Computed effects of side-chain replacements in a three-helix minibinder against a bacterial sensor histidine kinase

The target is a sensor histidine kinase from an unclassified Exiguobacterium; the sequence shown may be one domain of it.

Target sequence: MLATVERLRGTFTQAGLTLATELQPVRQSLDSRMFERVLINFLMNARFASPVGGTVTVRLTDDELTVEDEGAGVRAEDRATIWNVYVKQEGSAGHGLGLAISRMILDSHQFDYGVRDRNGGGAVFYVRF

Starting binder sequence: PTALERFLMRAVLASDRFRENGKLNPERFRKYLVEEIEKFIDPKDREEHIKLANDLIELLKLH

A model of the two together, with the target as the first chain:
Amino acid sequence: MLATVERLRGTFTQAGLTLATELQPVRQSLDSRMFERVLINFLMNARFASPVGGTVTVRLTDDELTVEDEGAGVRAEDRATIWNVYVKQEGSAGHGLGLAISRMILDSHQFDYGVRDRNGGGAVFYVRF
Amino acid sequence: PTALERFLMRAVLASDRFRENGKLNPERFRKYLVEEIEKFIDPKDREEHIKLANDLIELLKLH
């Protein structure tokens, strides 16, 4: 978890962003390779969505992973479809695969996941263990 | 899941076999994916799956 965040931190700094972390040790038995993929995809999505000077915050507890951005957010009518292959979101890197891959990994582990509004603007992508 | 989604998941799971010192070897992975498409994917759907394979490779090369 922390190693993944640290590998990506430089790319956030180069994009003019701050990457903040609030990480707890978790007791969940997670496939760390597949969970790492989900985290990378959420972070790349957040980095692309974020305004220059913004902060992306990763929080991990026994109950939840969240990635918050300060971007445009996700409209309520789009929240179900952004997980589909090739669905373009505002700020996407143009591939449209990351959230689809994340959905398939999360479904196979039977975790709940989604996106909600961030207070003050932006999106919160979450996984509930 | 759709056939395209099933292929995508298989490809993601297989991708670790094509990492050398943590870095994806895109030529070996692409060869593997093209061979899988030729074996298992209906000819009318192959172009779509080749496009997906190329896009996946670009995504995984980054991280």
């Amino acid at each position: 978890m922390l190693a993944t965040v640290e590998r990506l931190r430089g790319t956030f700094t180069q994009a003019g962003l701050t990457l903040a972390t609030e990480l707890q040790p978790v007791r969940q038995s997670l496939d760390s390779r597949m969970f790492e993929r989900v985290l990378i995809n959420f972070l790349m999505n957040a980095r692309f969505a974020s305004p220059v000077g913004g902060t992306v915050t990763v929080r991990l507890t026994d109950d939840e992973l969240t990635v918050e951005d300060e971007g445009a957010g996700v409209r309520a009518e789009d929240r179900a479809t952004i997980w589909n292959v090739y669905v373009k979101q505002e700020g996407s890197a143009g591939h449209g695969l990351g959230l689809a891959i994340s959905r398939m990994i999360l479904d196979s582990h039977q975790f709940d996941y989604g996106v909600r509004d961030r207070n003050g603007g932006g999106a919160v992508f979450y996984v509930r263990f | 899941p759709t056939a395209l989604e099933r292929f995508l998941m298989r490809a993601v799971l297989a991708s670790d076999r094509f990492r050398e010192n943590g870095k994806l070897n895109p030529e070996r992975f692409r060869k593997y994916l093209v061979e899988e498409i030729e074996k298992f994917i209906d000819p009318k759907d192959r172009e779509e799956h080749i496009k997906l394979a190329n896009d996946l490779i670009e995504l995984l090369k980054l991280h």

Every structure and every effect described here is a computational prediction, judged at the modelled binding interface, and none has been measured.

The first step makes the replacement L8R in the binder's first helix. It is computed to be strongly unfavorable, so the starting design stands. In that design the binder's L8 packs against the target's I101 and M104, two nonpolar side chains. With arginine the model no longer places the interface with confidence, so no new contacts can be read. A likely reason is that a charged side chain is poorly suited to a nonpolar patch.

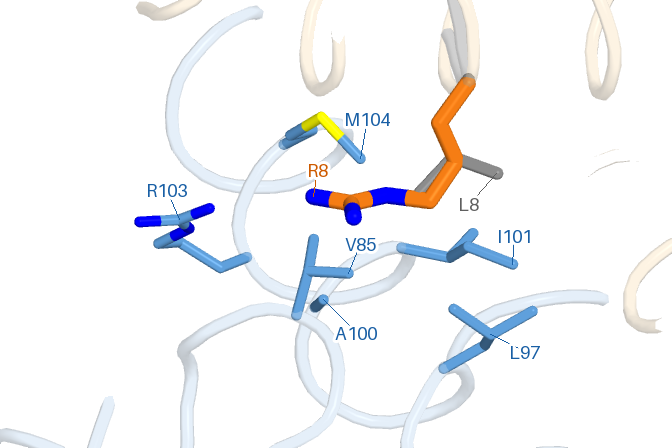
Close-up of L8R laid onto the earlier design's pose, with the old side chain in gray, the new one in orange and the target's residues, including I101, R103 and M104, in blue. In every panel, a dashed line is a polar contact in that particular model; the text follows the consensus of the predictions, so the two can differ.

The next step pairs D55L, in the binder's third helix, with H63V, at the last residue of its chain. Together they are expected to hurt binding badly, and neither is kept. Before the change, the binder's D55 hydrogen-bonds to the target's Y86 and packs against it, while H63 sits against the target's L8, I40 and M44. Afterwards the predicted placement is too uncertain to interpret. Both replacements remove polar groups, which may matter, but the step cannot say which one does the damage.

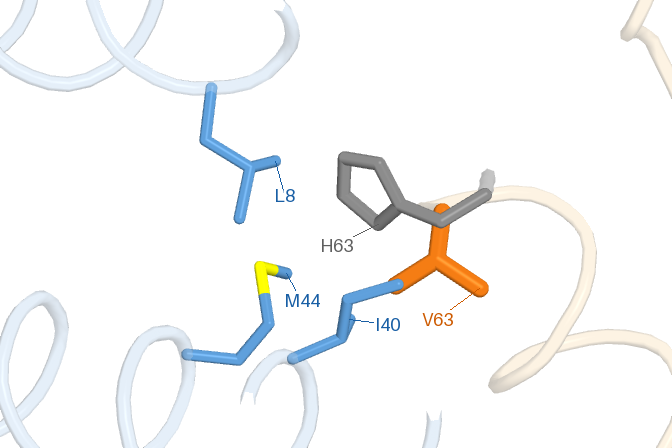
Close-up of H63V, with the target's L8, I40 and M44.

V12Y, in the first helix, and L59M, in the third, are tried together. This variant is more likely to bind, by the model, and both replacements are carried forward. V12 touches only the target's I101, whereas Y12 packs against R37, I101 and I105. At position 59, contact moves from the target's M44 to R37, L97 and I101. Elsewhere, the binder's L8 gains L97, and D55 and E58 both reach H95, while L13 loses M34. The larger tyrosine probably covers more of the target, though the gain belongs to the pair.

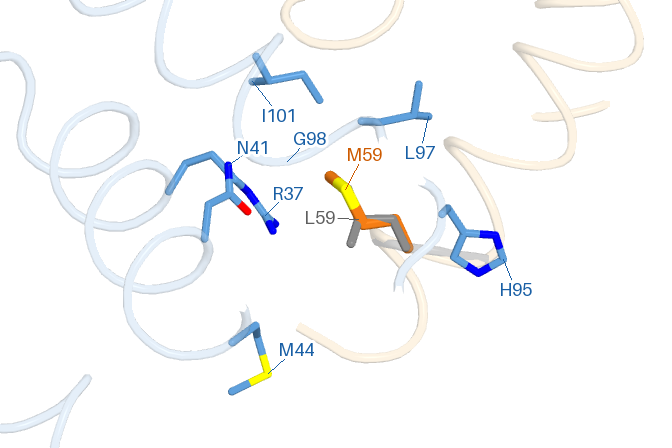
Close-up of L59M, with target residues including R37, M44, L97 and I101.

The following step makes one replacement, Y12L, at the position just changed. It is expected to reduce affinity, so Y12 stays. Leucine only grazes the target's M34, I101 and I105 and no longer packs against R37, and the binder's L8 loses its contact with L97. Because nothing else changes, this result isolates a preference for tyrosine over leucine here. Leucine is nonpolar too, so the likely difference is tyrosine's size and aromatic ring.

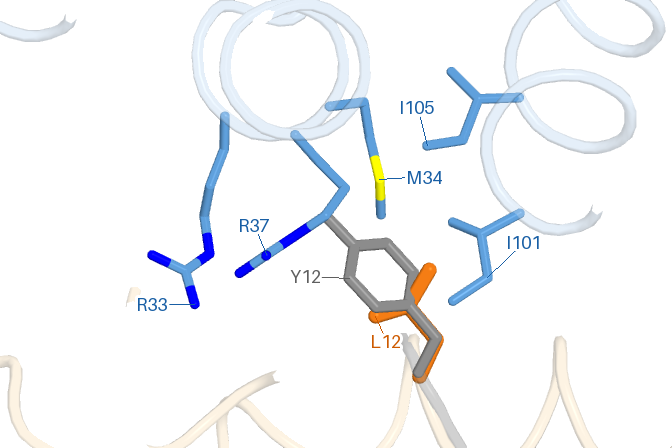
Close-up of Y12L, with the target's R33, M34, R37, I101 and I105.

L52A, in the third helix, trims a side chain that packs against the target's Y86 and L97. Its predicted effect is essentially neutral, and the best design so far is left unchanged. The smaller alanine barely reaches Y86 and L97. Nearby, the binder's E5 gains packing on M104, while L8 loses its contacts with I101 and M104. On contacts alone a loss might be expected, and they do not explain why the prediction holds level.

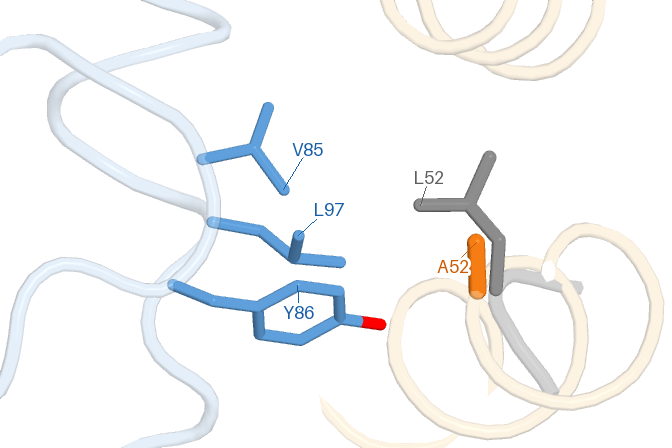
Close-up of L52A, with the target's V85, Y86 and L97.

Next come L13N, in the first helix, and L60T, in the third. The pair is less likely to bind, by the model, and is set aside. L13 had only grazed the target's M34, and N13 instead hydrogen-bonds to R37. L60 had brushed R37, and T60 makes no lasting contact. Several changes look helpful: the binder's D16 adds a salt bridge with R37, E5 packs on M104, and H63 hydrogen-bonds to N41. Against these, D55 and E58 lose their packing on H95. Giving up two nonpolar side chains may cost more than the new polar contacts return, but the contacts do not settle it.

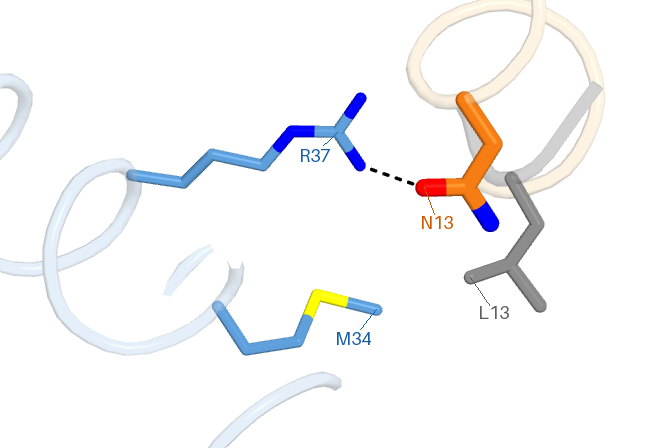
Close-up of L13N, with the target's M34 and R37.

L62Q and H63Q change the last two residues of the binder, where the third helix runs out into a short loop. Together they are expected to enhance affinity, and both are carried forward. L62 had no lasting contact with the target, while Q62 lightly touches M44, R47, F48 and H95. H63 had packed on I40 alone; Q63 packs on I40 and M44 and hydrogen-bonds to N41. The binder's D16 now also pairs with R37, although D55 and E58 lose H95. Glutamine, polar but uncharged, plausibly suits this mixed edge of the site. The two effects are not separated.

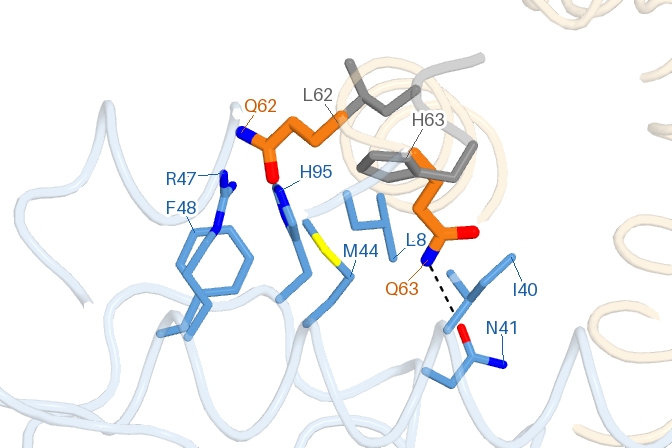
Close-up of L62Q and H63Q, with target residues including I40, N41, M44 and F48.

D55L and E58T are both in the third helix, on the side facing the target's Y86 and H95. The combination is computed to be strongly unfavorable, and the best design so far keeps D55 and E58. The new side chains do find neighbors: L55 packs against the target's V87, G94 and L97, and T58 against A93. What disappears is the hydrogen bond between D55 and Y86. Greater nonpolar contact apparently does not make up for losing the two acidic groups, though their shares cannot be told apart.

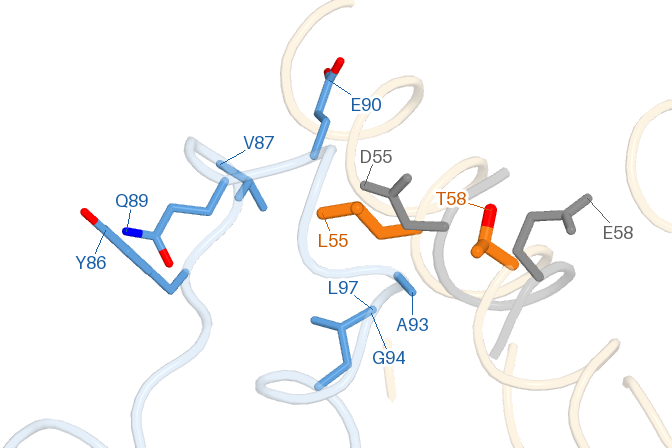
Close-up of D55L and E58T, with target residues including Y86, V87, A93 and L97.

In the next step E5D shortens an acidic side chain in the first helix, and M59Q makes a nonpolar position in the third helix polar. Binding is expected to suffer greatly, and neither replacement is kept. D5 holds the salt bridge with the target's R103 and the packing on M104, but loses V85. Q59 hydrogen-bonds to the backbone of L97 and G98 and still packs on L97, yet gives up H95 and I101. The binder's L52 also gains a hydrogen bond to Y86 through its own backbone. Lost nonpolar contact is one plausible cause, but the pair leaves the blame open.

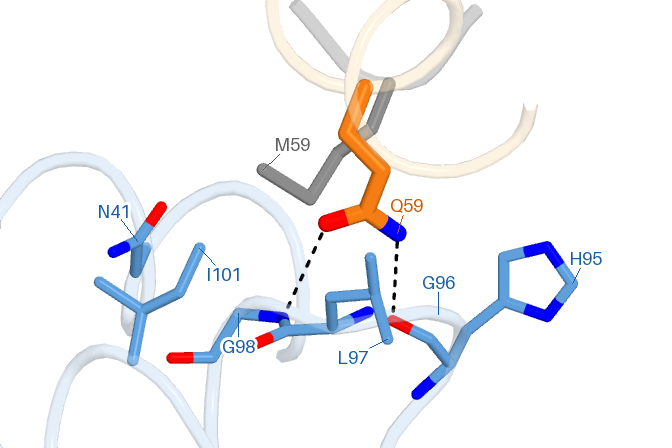
Close-up of M59Q, with target residues including H95, L97, G98 and I101.

D16E lengthens another acidic side chain in the first helix, and K51E reverses a charge in the third. The model predicts a large loss, so D16 and K51 remain. D16 forms salt bridges with the target's R33 and R37, whereas E16 only brushes R37. Position 51 just touches Y86 both before and after. The lost salt bridges offer the clearest explanation: the charge is the same, but the longer side chain does not hold the pairing. A contribution from the charge reversal at 51 cannot be excluded.

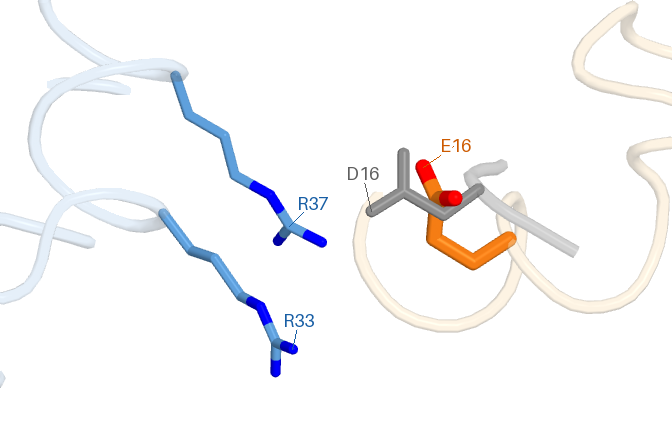
Close-up of D16E, with the target's R33 and R37.

E5R, in the first helix, is combined with L56F, in the third. This variant is far less likely to bind, by the model, and the best design so far is unchanged. E5 had formed a salt bridge with the target's R103 and packed on V85 and M104, while L56 had only grazed L97 and I101. No reliable placement is predicted for the variant. Arginine at position 5 would set positive charge near R103, so repulsion is a reasonable suspicion, with the bulkier F56 as a possible second cause.

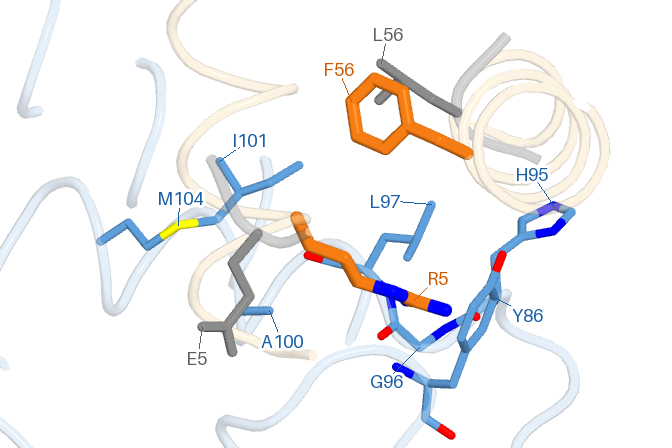
Close-up of E5R and L56F laid onto the earlier design's pose, with target residues including L97, I101 and M104.

M9L is a single replacement in the first helix, exchanging one nonpolar side chain for another. It is expected to help, and L9 is carried forward. M9 had packed on the target's M104 and I105; L9 keeps M104 but not I105. In return, the binder's L13 packs on R37 and E58 regains H95. The direct contact shrinks, so the benefit may come from how the neighboring residues settle, which is only an inference. Since nothing else changes, the gain does belong to this replacement.

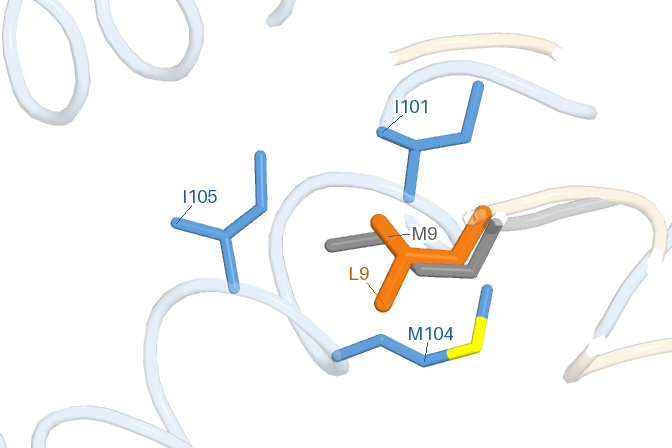
Close-up of M9L, with the target's I101, M104 and I105.

L13Q, in the first helix, and Q62Y, near the end of the third, are tried together. They are predicted to be severely harmful as a pair, and both are dropped. L13 had packed on the target's R37, which Q13 barely touches. Q62 had packed on F48, and Y62 finds no lasting partner. The binder's D55 gains packing on H95, evidently without rescuing the design. An aromatic ring might have been expected to suit F48, but the model does not bring them together.

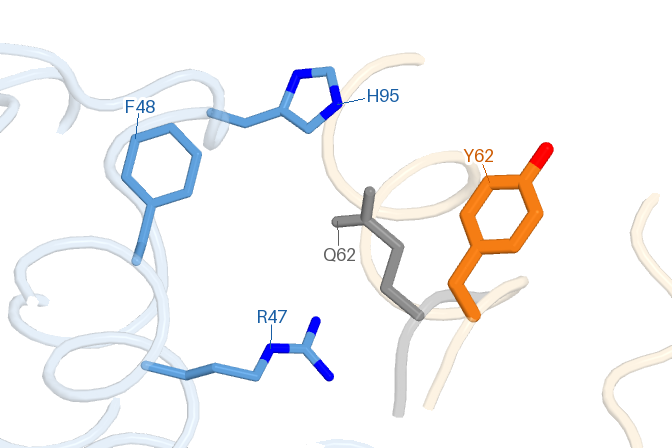
Close-up of Q62Y, with the target's R47, F48 and H95.

Q62Y returns, this time beside L52F in the third helix. Again a large drop in affinity is expected, and L52 and Q62 stay in place. F52 touches more of the target than leucine did, packing on V85 and V87 as well as Y86 and L97. Y62 merely grazes the target's L8 and M44, and the contact with F48 is gone. Meanwhile the binder's L8 loses L97, I101 and M104. The bulk of phenylalanine may disturb the packing around it, although Q62Y could equally be responsible.

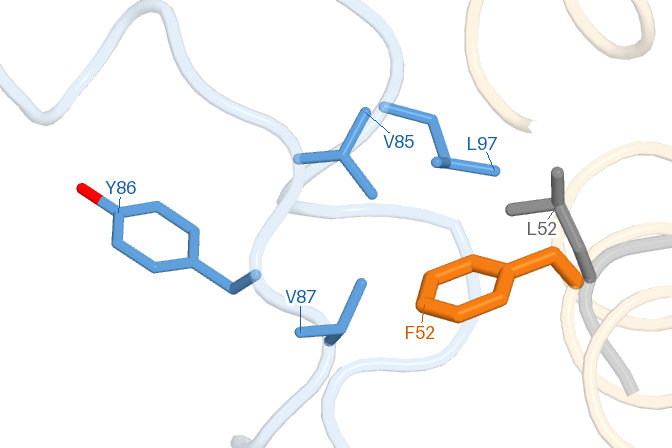
Close-up of L52F, with the target's V85, Y86, V87 and L97.

E5G and E58G remove two acidic side chains, one from the first helix and one from the third. The outcome is computed to be much worse, and both glutamates are retained. E5 had paired with the target's R103 and packed on M104, and E58 had packed on H95. The variant's interface is not predicted with confidence. Glycine has no side chain with which to replace either set of contacts, which probably explains much of the loss, but not how it divides between the positions.

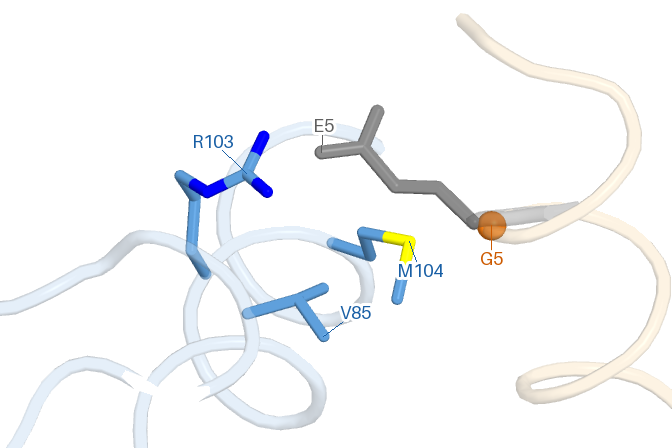
Close-up of E5G laid onto the earlier design's pose, with the target's V85, R103 and M104.

Y12A, in the first helix, is joined with Q62L, in the third. Affinity is expected to fall sharply, and the best design so far keeps Y12 and Q62. Y12 had packed on the target's R37 and I101 and hydrogen-bonded to N41; A12 retains only I101. L62 brushes M44 and R47 but loses F48. The binder's L9 gains I105, while L13 trades R37 for M34, E58 loses H95, and R19 comes close to the like-charged R37. Alanine is probably too small to do tyrosine's work, with Q62L an unresolved second factor.

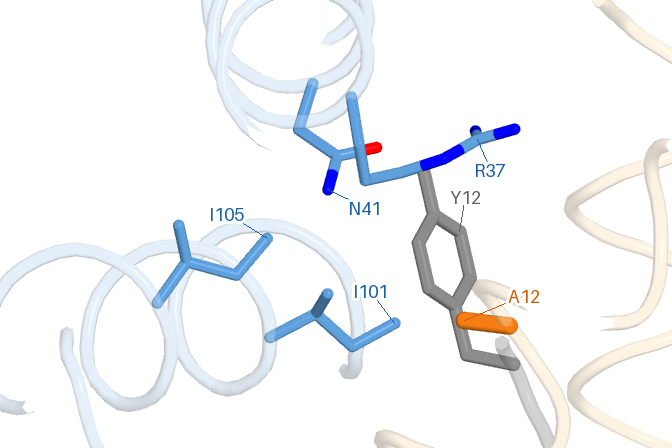
Close-up of Y12A, with the target's R37, N41, I101 and I105.

Y12S, in the first helix, and Q63R, at the end of the chain, are made together. The pair is computed to be highly unfavorable, and neither is adopted. Y12 had its contacts with the target's R37, I101 and N41, and Q63 had packed on I40 and M44 and hydrogen-bonded to N41. The variant's placement is too uncertain for its contacts to be read. Serine is small and lacks an aromatic ring, and R63 adds positive charge to a region where the target already has R37 and R47. Either could contribute.

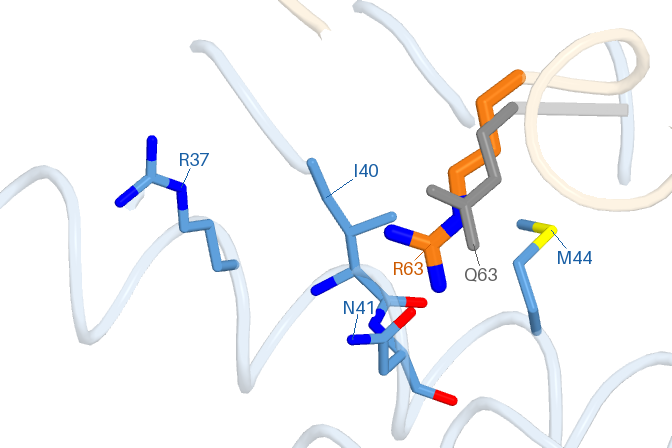
Close-up of Q63R laid onto the earlier design's pose, with the target's R37, I40, N41 and M44.

The best design overall is the one that carries M9L, V12Y, L59M, L62Q and H63Q together, and by the model it is far more likely to bind than the starting design.

Final binder sequence: PTALERFLLRAYLASDRFRENGKLNPERFRKYLVEEIEKFIDPKDREEHIKLANDLIEMLKQQ

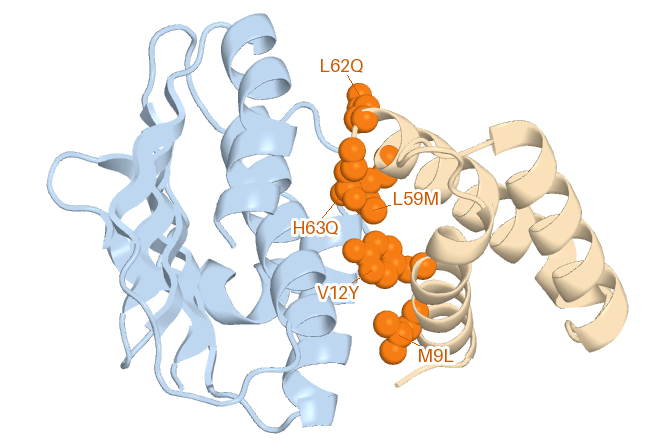
The whole final complex, with the target in pale blue, the binder in pale orange and the side chains that differ from the start as orange spheres.

Taken together, the predictions favor a binder whose first helix sets nonpolar side chains against the target's L97, I101 and M104. Leucine serves at position 8, where arginine alone is predicted to be very harmful, and at position 9, where it improves on methionine. Position 12 favors tyrosine: leucine alone is worse, and alanine and serine fare badly in pairs. Leucine at 13 also looks preferable to asparagine or glutamine, though only paired changes test it.

Acidic side chains suit the target's arginines, with E5 facing R103 and D16 facing R33 and R37. Every change at these two positions is predicted to do great harm, but always alongside another replacement. In the third helix, the same caution applies to keeping D55 by Y86, E58 by H95 and methionine at 59. Position 52 tolerates alanine, while phenylalanine there appears only in a failed pair. At the end of the chain, glutamine at 62 and 63 is favored as a pair near F48, I40, M44 and N41; the tyrosine and leucine tried at 62, and the arginine at 63, all belong to poor combinations. The predictions advise against placing positive charge near the target's arginines, shrinking Y12, or judging a replacement by added contacts alone.